# Designing an antibody Fv against the UvrC GIY-YIG domain

The target is the GIY-YIG domain of UvrABC system protein C from Staphylococcus epidermidis.

Target sequence: LEPGCYLMKDRNDQVIYVGKAKRLRNRLRSYFTGAHDAKTTRLVGEIRNFEFIVTSSETESLLLELNLIKQYQPRYNI

Starting heavy (HC) and light (LC) variable domains, each numbered sequentially: VH: QVQLVQSGAEVKKPGASVKVSCKAFGYTFTLYSIHWVRQAPGQGLEWVGWILPKIGITNYAQKFQGRVTMTRDTSISTAYMELSRLRSDDTAVYYCARDNLRNRGLIIWGQGTMVTVSS VL: DIQMTQSPSSVSASVGDRVTIACRASESISNYLNWYQQRPGKAPQLLIYAASSLQSGVPSRFSGSGSGTDFTLTINSLQPEDFATYYCQQNRLFPETFGGGTKLEIK

Modelled complex:
Amino acid sequence: LEPGCYLMKDRNDQVIYVGKAKRLRNRLRSYFTGAHDAKTTRLVGEIRNFEFIVTSSETESLLLELNLIKQYQPRYNI
Amino acid sequence: QVQLVQSGAEVKKPGASVKVSCKAFGYTFTLYSIHWVRQAPGQGLEWVGWILPKIGITNYAQKFQGRVTMTRDTSISTAYMELSRLRSDDTAVYYCARDNLRNRGLIIWGQGTMVTVSS
Amino acid sequence: DIQMTQSPSSVSASVGDRVTIACRASESISNYLNWYQQRPGKAPQLLIYAASSLQSGVPSRFSGSGSGTDFTLTINSLQPEDFATYYCQQNRLFPETFGGGTKLEIK
Repeated sequence: LEPGCYLMKDRNDQVIYVGKAKRLRNRLRSYFTGAHDAKTTRLVGEIRNFEFIVTSSETESLLLELNLIKQYQPRYNI
Repeated sequence: QVQLVQSGAEVKKPGASVKVSCKAFGYTFTLYSIHWVRQAPGQGLEWVGWILPKIGITNYAQKFQGRVTMTRDTSISTAYMELSRLRSDDTAVYYCARDNLRNRGLIIWGQGTMVTVSS
Repeated sequence: DIQMTQSPSSVSASVGDRVTIACRASESISNYLNWYQQRPGKAPQLLIYAASSLQSGVPSRFSGSGSGTDFTLTINSLQPEDFATYYCQQNRLFPETFGGGTKLEIK
């Protein structure tokens, strides 16, 4: 599994959350399994699509995540 | 050595387009974003826009929206800025600049490209 | 968009003087404020990032302060090579707007 970033999009194709993970598939799977707090449950209910960006390192993923959050200002990122 | 090398000066007539290139050396091009900043003669710095080379997403200042297109070719580590429907007040030096880690400002600047728009 | 207002637009000072340059943001930018020096005919060079952090290789006579909306660049003991124009820039939000610049003339 490769490190990277993911973009979660709502029904209007708006980016509503940006995240990074060491193992993209495992991280995304965890959103759709198990119990979550109210905010995460609301986020999952709004997701209609997502996009992955594989990176070469955790450092690259961090830099990419920061840039994506700045660009999209997603409503679920604090 | 880390550097950004820009294409040469351009003279254009009103209504034309110009495409300025910015070739990166000495670092992994896709790790950092590229900003474009211009400076009209005797005037201050003006932010034009930004591109993230890894995936090609852009953000443009409102006054350029619809006239500017920023692209890149990652195979040759080169960013481009194209400005269309040129007018005389687009006469400026156009710089590309690379950001720093974690949003720490624009540390690497190209040498600038003079674009002159005159009838 | 966040407007950046720089003052004064120009200042004339002698070698050895202390000079301060102000920059005000139209809304809070926390510490996302950078300062640049531009010598005539050259590209700008980063002096200070994050309001007060000195970029590597920049002399210690330069300092930055402030947070929120009001920021200051200070040059202690002005040197002849400090003749240049100085710009602030916010990088909290796109577009990453610049101040209008302050031209420093050395007698």

All structures and outcomes here are computed predictions, not laboratory measurements.

## Mutant 1

Would LC Leu93Ile bind the target more weakly than the starting design, or more strongly?

Prediction: Slightly more strongly. In CDR-L3, LC Leu93 rests against target Gln73, whereas isoleucine makes no lasting contact. The contacts do not explain the small gain, but this mutant becomes the current lead.

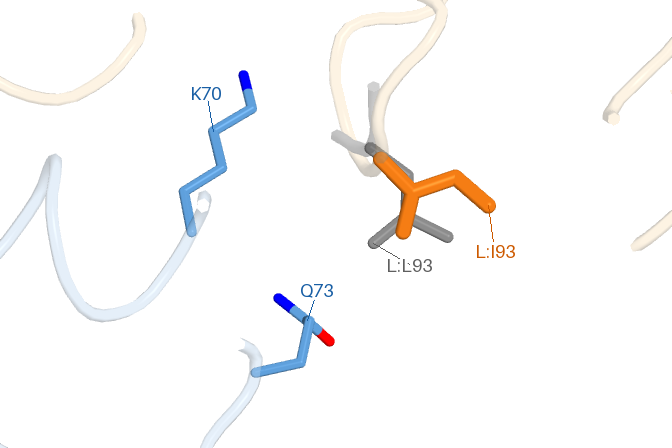
LC Leu93Ile, with the old side chain gray, the new one orange, and target Lys70 and Gln73 blue. In every panel, a dashed line is a polar contact in that particular model; the text goes by what most predictions agree on, which may be fewer bonds.

## Mutant 2

Is HC Lys54Asn + HC Asn59Leu + HC Asp99Thr + HC Leu101Ile beneficial, detrimental or neutral?

Prediction: Highly detrimental, and the lead stands. In the lead, HC Lys54 touches target Ile53, hydrogen-bonds to the target Val54 backbone and forms a salt bridge with target Glu60. HC Asn59 hydrogen-bonds to target Gln71, HC Asp99 grazes target Asn67, and HC Leu101 meets target Leu63.

The mutant cannot be placed reliably on the target. Losing lysine's charge and asparagine's amide may matter, but no single mutation can be blamed.

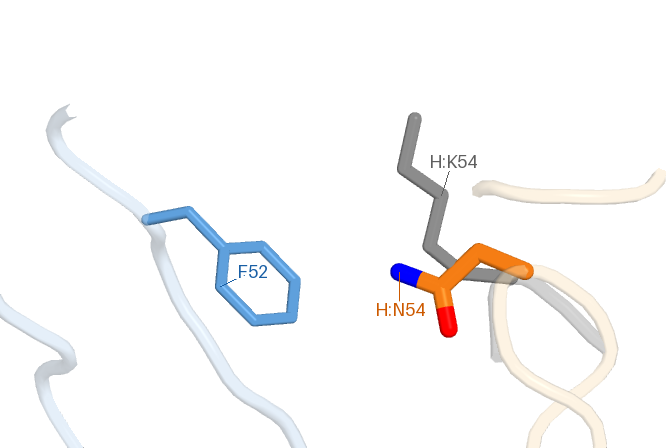
HC Lys54Asn and target Phe52, with the old binder superimposed on the new pose.

## Mutant 3

HC Thr30Gly + HC Asp99Glu + HC Arg102Ser + LC Glu96Tyr: good idea or bad idea for binding?

Prediction: Bad idea; computed binding drops sharply, and the set is discarded. LC Tyr96 only brushes target Lys70, where glutamate forms a salt bridge. HC Gly30 loses a faint contact with target Glu60, and HC Ser102 loses those with target Leu62, Leu63 and Leu66. HC Glu99, like aspartate, grazes target Asn67.

HC Lys54 also releases target Ile53 and Val54. Gains elsewhere, including a hydrogen bond from the HC Leu31 backbone to target Asn67, apparently cannot compensate.

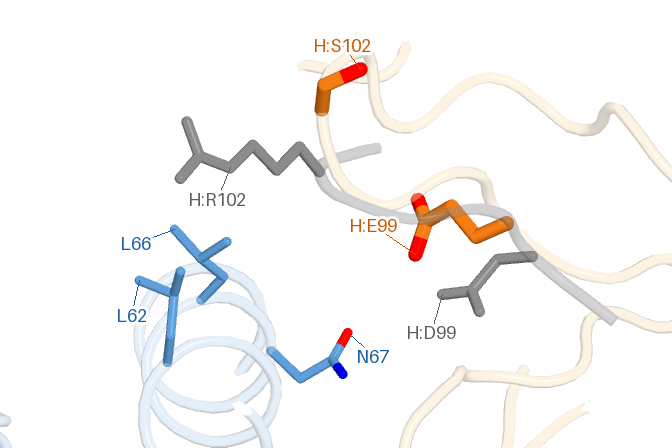
HC Arg102Ser + HC Asp99Glu, with target Leu62, Leu66 and Asn67.

## Mutant 4

Does HC Lys54Tyr + HC Asp99Glu + HC Gly105Ser + HC Leu106Ser outperform the current lead?

Prediction: Yes, and it becomes the lead. In CDR-H2, HC Tyr54 trades lysine's salt bridge and backbone bond for a hydrogen bond to target Glu60, and lies against target Ile53, Thr55 and Leu64. A ring plausibly suits this largely nonpolar patch between strand and helix.

In CDR-H3, the longer HC Glu99 reaches target Lys70 to form a salt bridge, while HC positions 105 and 106 stay off the target. HC Leu101 shifts from target Leu63 to Leu66 and Lys70, and HC Arg102 covers the vacated leucine. The credit belongs to the whole set.

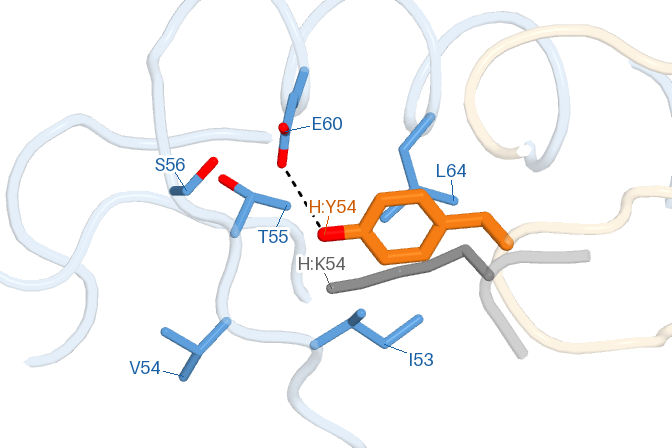
HC Lys54Tyr, with target Ile53, Val54, Thr55, Glu60 and Leu64.

## Mutant 5

Would HC Leu31Phe + HC Leu52Ile + HC Tyr54Gly + LC Glu96Tyr bind more weakly than the current lead, or more strongly?

Prediction: Far more weakly, so the lead is kept. No dependable pose emerges. In the lead, HC Leu31 contacts target Glu60 and Leu63, and HC Leu52 contacts target Asn67. Both change shape here, while the HC Tyr54 ring and the LC Glu96 charge facing target Lys70 disappear. Any of these changes could contribute.

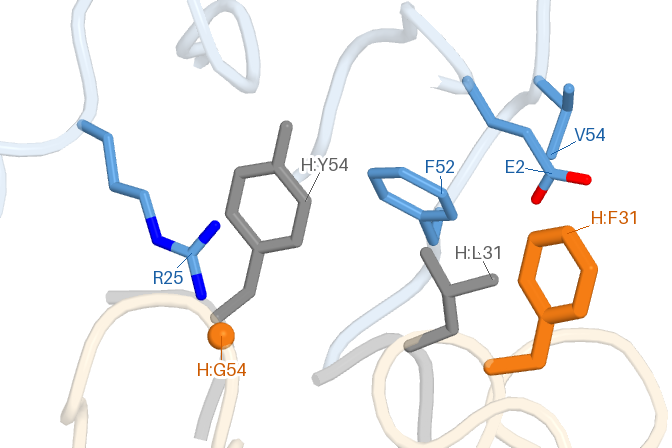
HC Tyr54Gly + HC Leu31Phe, with target Glu2, Arg25, Phe52 and Val54 and the old binder overlaid on the new pose.

## Mutant 6

Which label fits HC Asn103Asp: beneficial, detrimental or neutral?

Prediction: Detrimental, so asparagine stays. This CDR-H3 residue hydrogen-bonds to target Lys70 in the starting design, but has no persistent contact in the lead or the mutant. Elsewhere, HC Tyr54 exchanges packing against target Ile53 for Glu60, and LC Ile93 meets target Gln73. The added charge may act indirectly; the contacts give no clear cause.

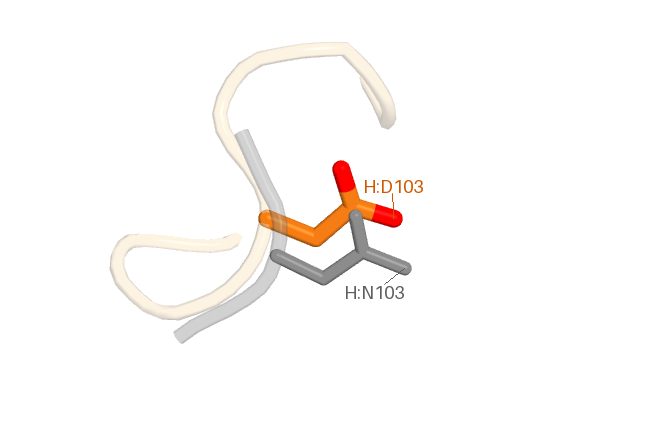
HC Asn103Asp, with no target residue near enough to draw.

## Mutant 7

Is LC Glu96Leu a good or a bad idea for binding?

Prediction: A bad idea; expected affinity falls, and the lead holds. Leucine, in CDR-L3, only skims target Lys70 and cannot replace glutamate's salt bridge. HC Glu99 loses its bridge to the same lysine, although LC Asn91 gains a hydrogen bond to it. The likely cost is poorer polar surroundings for that positive charge.

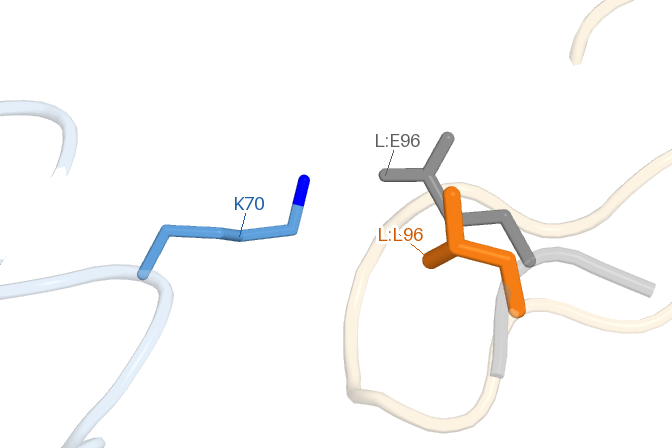
LC Glu96Leu, with target Lys70.

## Mutant 8

Does HC Tyr32Phe + HC Ser33Phe + HC Tyr54Thr + LC Phe94Gln outperform the current lead?

Prediction: No, it falls far short and is dropped. In the lead, HC Tyr32 leans on target Leu63, HC Ser33 grazes target Asn67, and LC Phe94 lies across target Lys70 and Gln71. The mutant's placement is uncertain, so crowding at HC position 33 and the loss of the HC Tyr54 and LC Phe94 rings are only possible explanations.

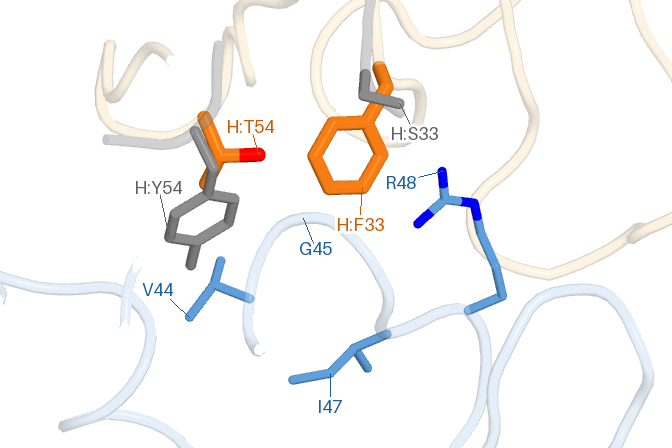
HC Tyr54Thr + HC Ser33Phe, with target Val44, Gly45, Ile47 and Arg48 and the old binder overlaid on the new pose.

## Mutant 9

Would HC Tyr32Asp + HC Arg104Pro + HC Ile107Thr + LC Tyr32Arg bind more weakly than the current lead, or more strongly?

Prediction: More strongly, and all four mutations carry forward. In CDR-H1, HC Asp32 keeps only a trace of tyrosine's contact with target Leu63. The other mutated positions make no stable contact before or after.

HC Leu31 now reaches target Leu64 and HC Asn100 settles against target Leu63, while HC Tyr54 loses its hydrogen bond to target Glu60. The benefit may come from reshaped loops, perhaps with proline restraining CDR-H3, but no mutation is tested alone.

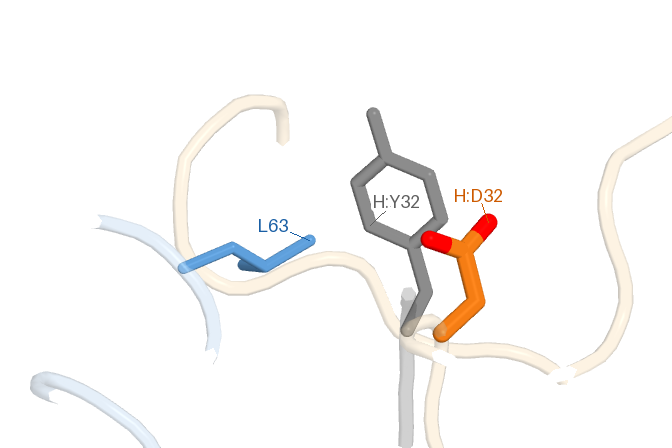
HC Tyr32Asp, with target Leu63.

## Mutant 10

Is HC Leu52Tyr + HC Arg102Leu + LC Ile93His + LC Glu96Trp beneficial, detrimental or neutral?

Prediction: Roughly neutral, leaving the lead unchanged. HC Tyr52 keeps leucine's contact with target Asn67, and also touches target Leu64 and hydrogen-bonds to its backbone. HC Leu102 covers target Leu62, Leu63 and Leu66 as arginine does, suggesting that nonpolar surface is what this patch uses.

LC His93 remains peripheral, and LC Trp96 loses the salt bridge to target Lys70. HC Tyr54 leaves target Ile53 and Val54 for Glu60. Gains and losses may cancel.

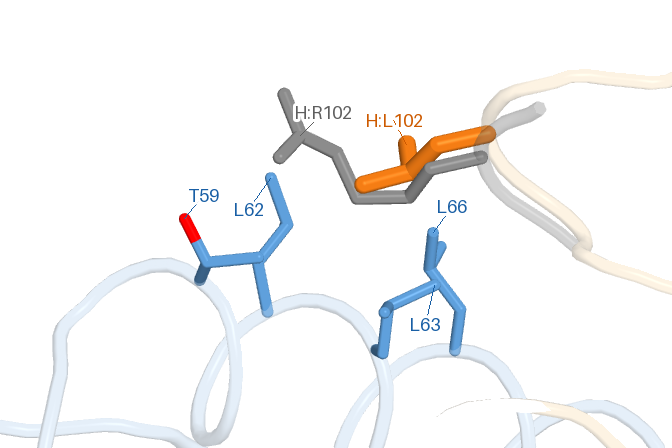
HC Arg102Leu, with target Thr59, Leu62, Leu63 and Leu66.

## Mutant 11

LC Glu96Gln: good idea or bad idea for binding?

Prediction: Neither, really; modelled binding holds about steady, and the lead keeps glutamate. The salt bridge to target Lys70 becomes a hydrogen bond. Set beside LC Glu96Leu, this suggests that a polar partner for the lysine matters more than a full charge.

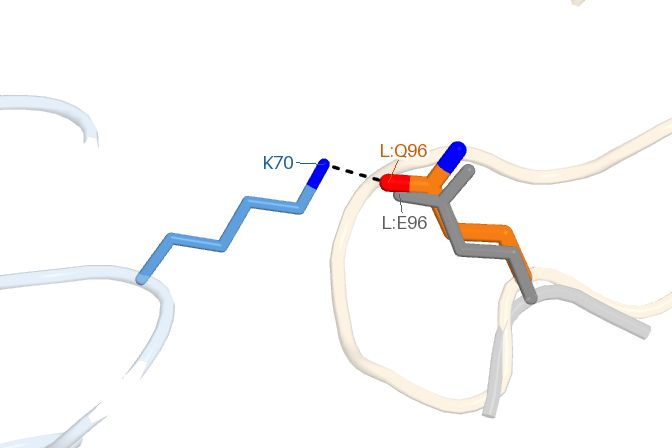
LC Glu96Gln, with target Lys70.

## Mutant 12

Does HC Thr58Leu + HC Asn100Ser + HC Leu101Tyr + LC Asn91Gln outperform the current lead?

Prediction: No, it underperforms by a wide margin and is set aside. In the lead, the HC Thr58 and LC Asn91 backbones hydrogen-bond to target Gln71 and Lys70, respectively. HC Asn100 meets target Leu63, and HC Leu101 fits against target Leu66, Asn67 and Lys70. Tyrosine might crowd that spot, but without a trustworthy pose the cause stays open.

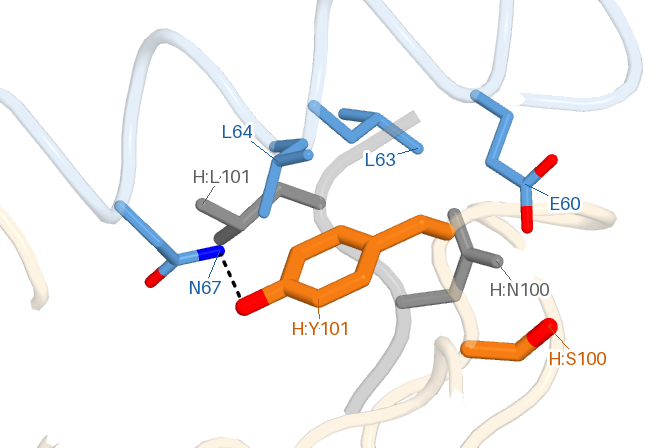
HC Leu101Tyr + HC Asn100Ser, with target Glu60, Leu63, Leu64 and Asn67 and the old binder overlaid on the new pose.

## Mutant 13

Would HC Asn100Val bind more weakly than the current lead, or more strongly?

Prediction: Far more weakly, so asparagine is retained. Although more hydrophobic, valine loses the contact with target Leu63. HC Trp50 also parts from target Asn67, and HC Tyr54 from target Ile53 and Val54, bonding instead to target Glu60. Such widespread changes suggest that asparagine supports a CDR-H3 shape that the branched valine cannot.

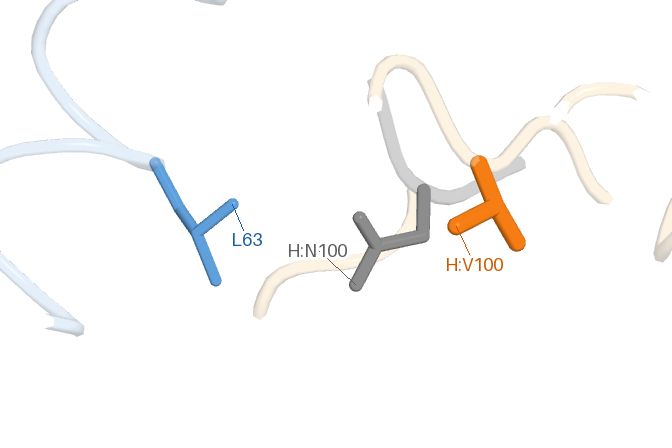
HC Asn100Val, with target Leu63.

## Mutant 14

Which label fits HC Tyr54Thr: beneficial, detrimental or neutral?

Prediction: Detrimental, and tyrosine stays. Threonine still touches target Leu64, but loses target Ile53 and the hydrogen bond to the target Val54 backbone. HC Ile55 replaces HC Leu31 against target Leu64. The shorter side chain probably cannot span helix and strand.

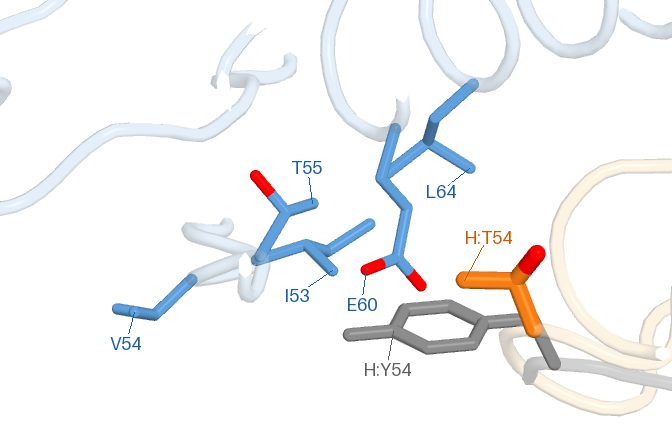
HC Tyr54Thr, with target Ile53, Val54, Thr55, Glu60 and Leu64.

## What this target wants from a binder

Mutant 9 is the best overall, predicted to bind far better than the starting design. It combines the mutations of mutants 1, 4 and 9.

Final sequence: VH: QVQLVQSGAEVKKPGASVKVSCKAFGYTFTLDSIHWVRQAPGQGLEWVGWILPYIGITNYAQKFQGRVTMTRDTSISTAYMELSRLRSDDTAVYYCARENLRNPSSTIWGQGTMVTVSS VL: DIQMTQSPSSVSASVGDRVTIACRASESISNRLNWYQQRPGKAPQLLIYAASSLQSGVPSRFSGSGSGTDFTLTINSLQPEDFATYYCQQNRIFPETFGGGTKLEIK

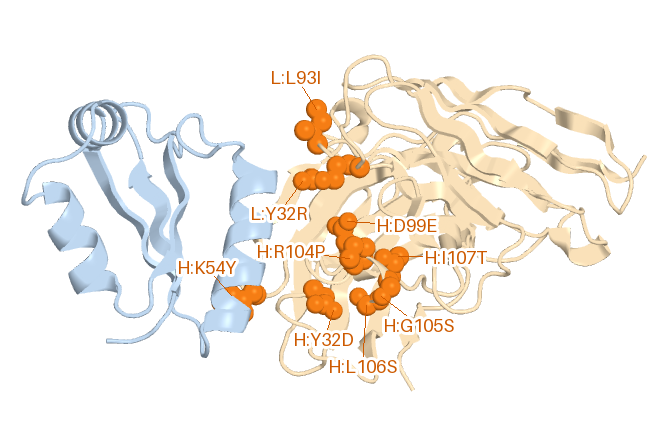
The final complex, with the target pale blue, the binder pale orange and the side chains that differ from the start as orange spheres.

The predictions favor covering the target's helical patch of Leu62, Leu63, Leu64 and Leu66 with nonpolar surface, supplied here by HC Leu31, HC Leu101 and the long HC Arg102 side chain. They also favor asparagine at HC position 100, and tyrosine at HC position 54 to reach the neighboring strand.

Farther along the helix, they favor a mix of packing and polar bonds. Target Lys70 takes glutamate or glutamine at LC position 96, along with the LC Asn91 backbone and the LC Phe94 ring. HC Asn59 and the HC Thr58 backbone hydrogen-bond to target Gln71, while HC Trp50 and HC Leu52 cover target Asn67, though these supporting contacts are not tested individually.

The clearest mutations to avoid are HC Asn100Val above all, then HC Tyr54Thr, HC Asn103Asp and LC Glu96Leu. Changing several contacting residues together is also risky, since it often leaves no reliable predicted pose.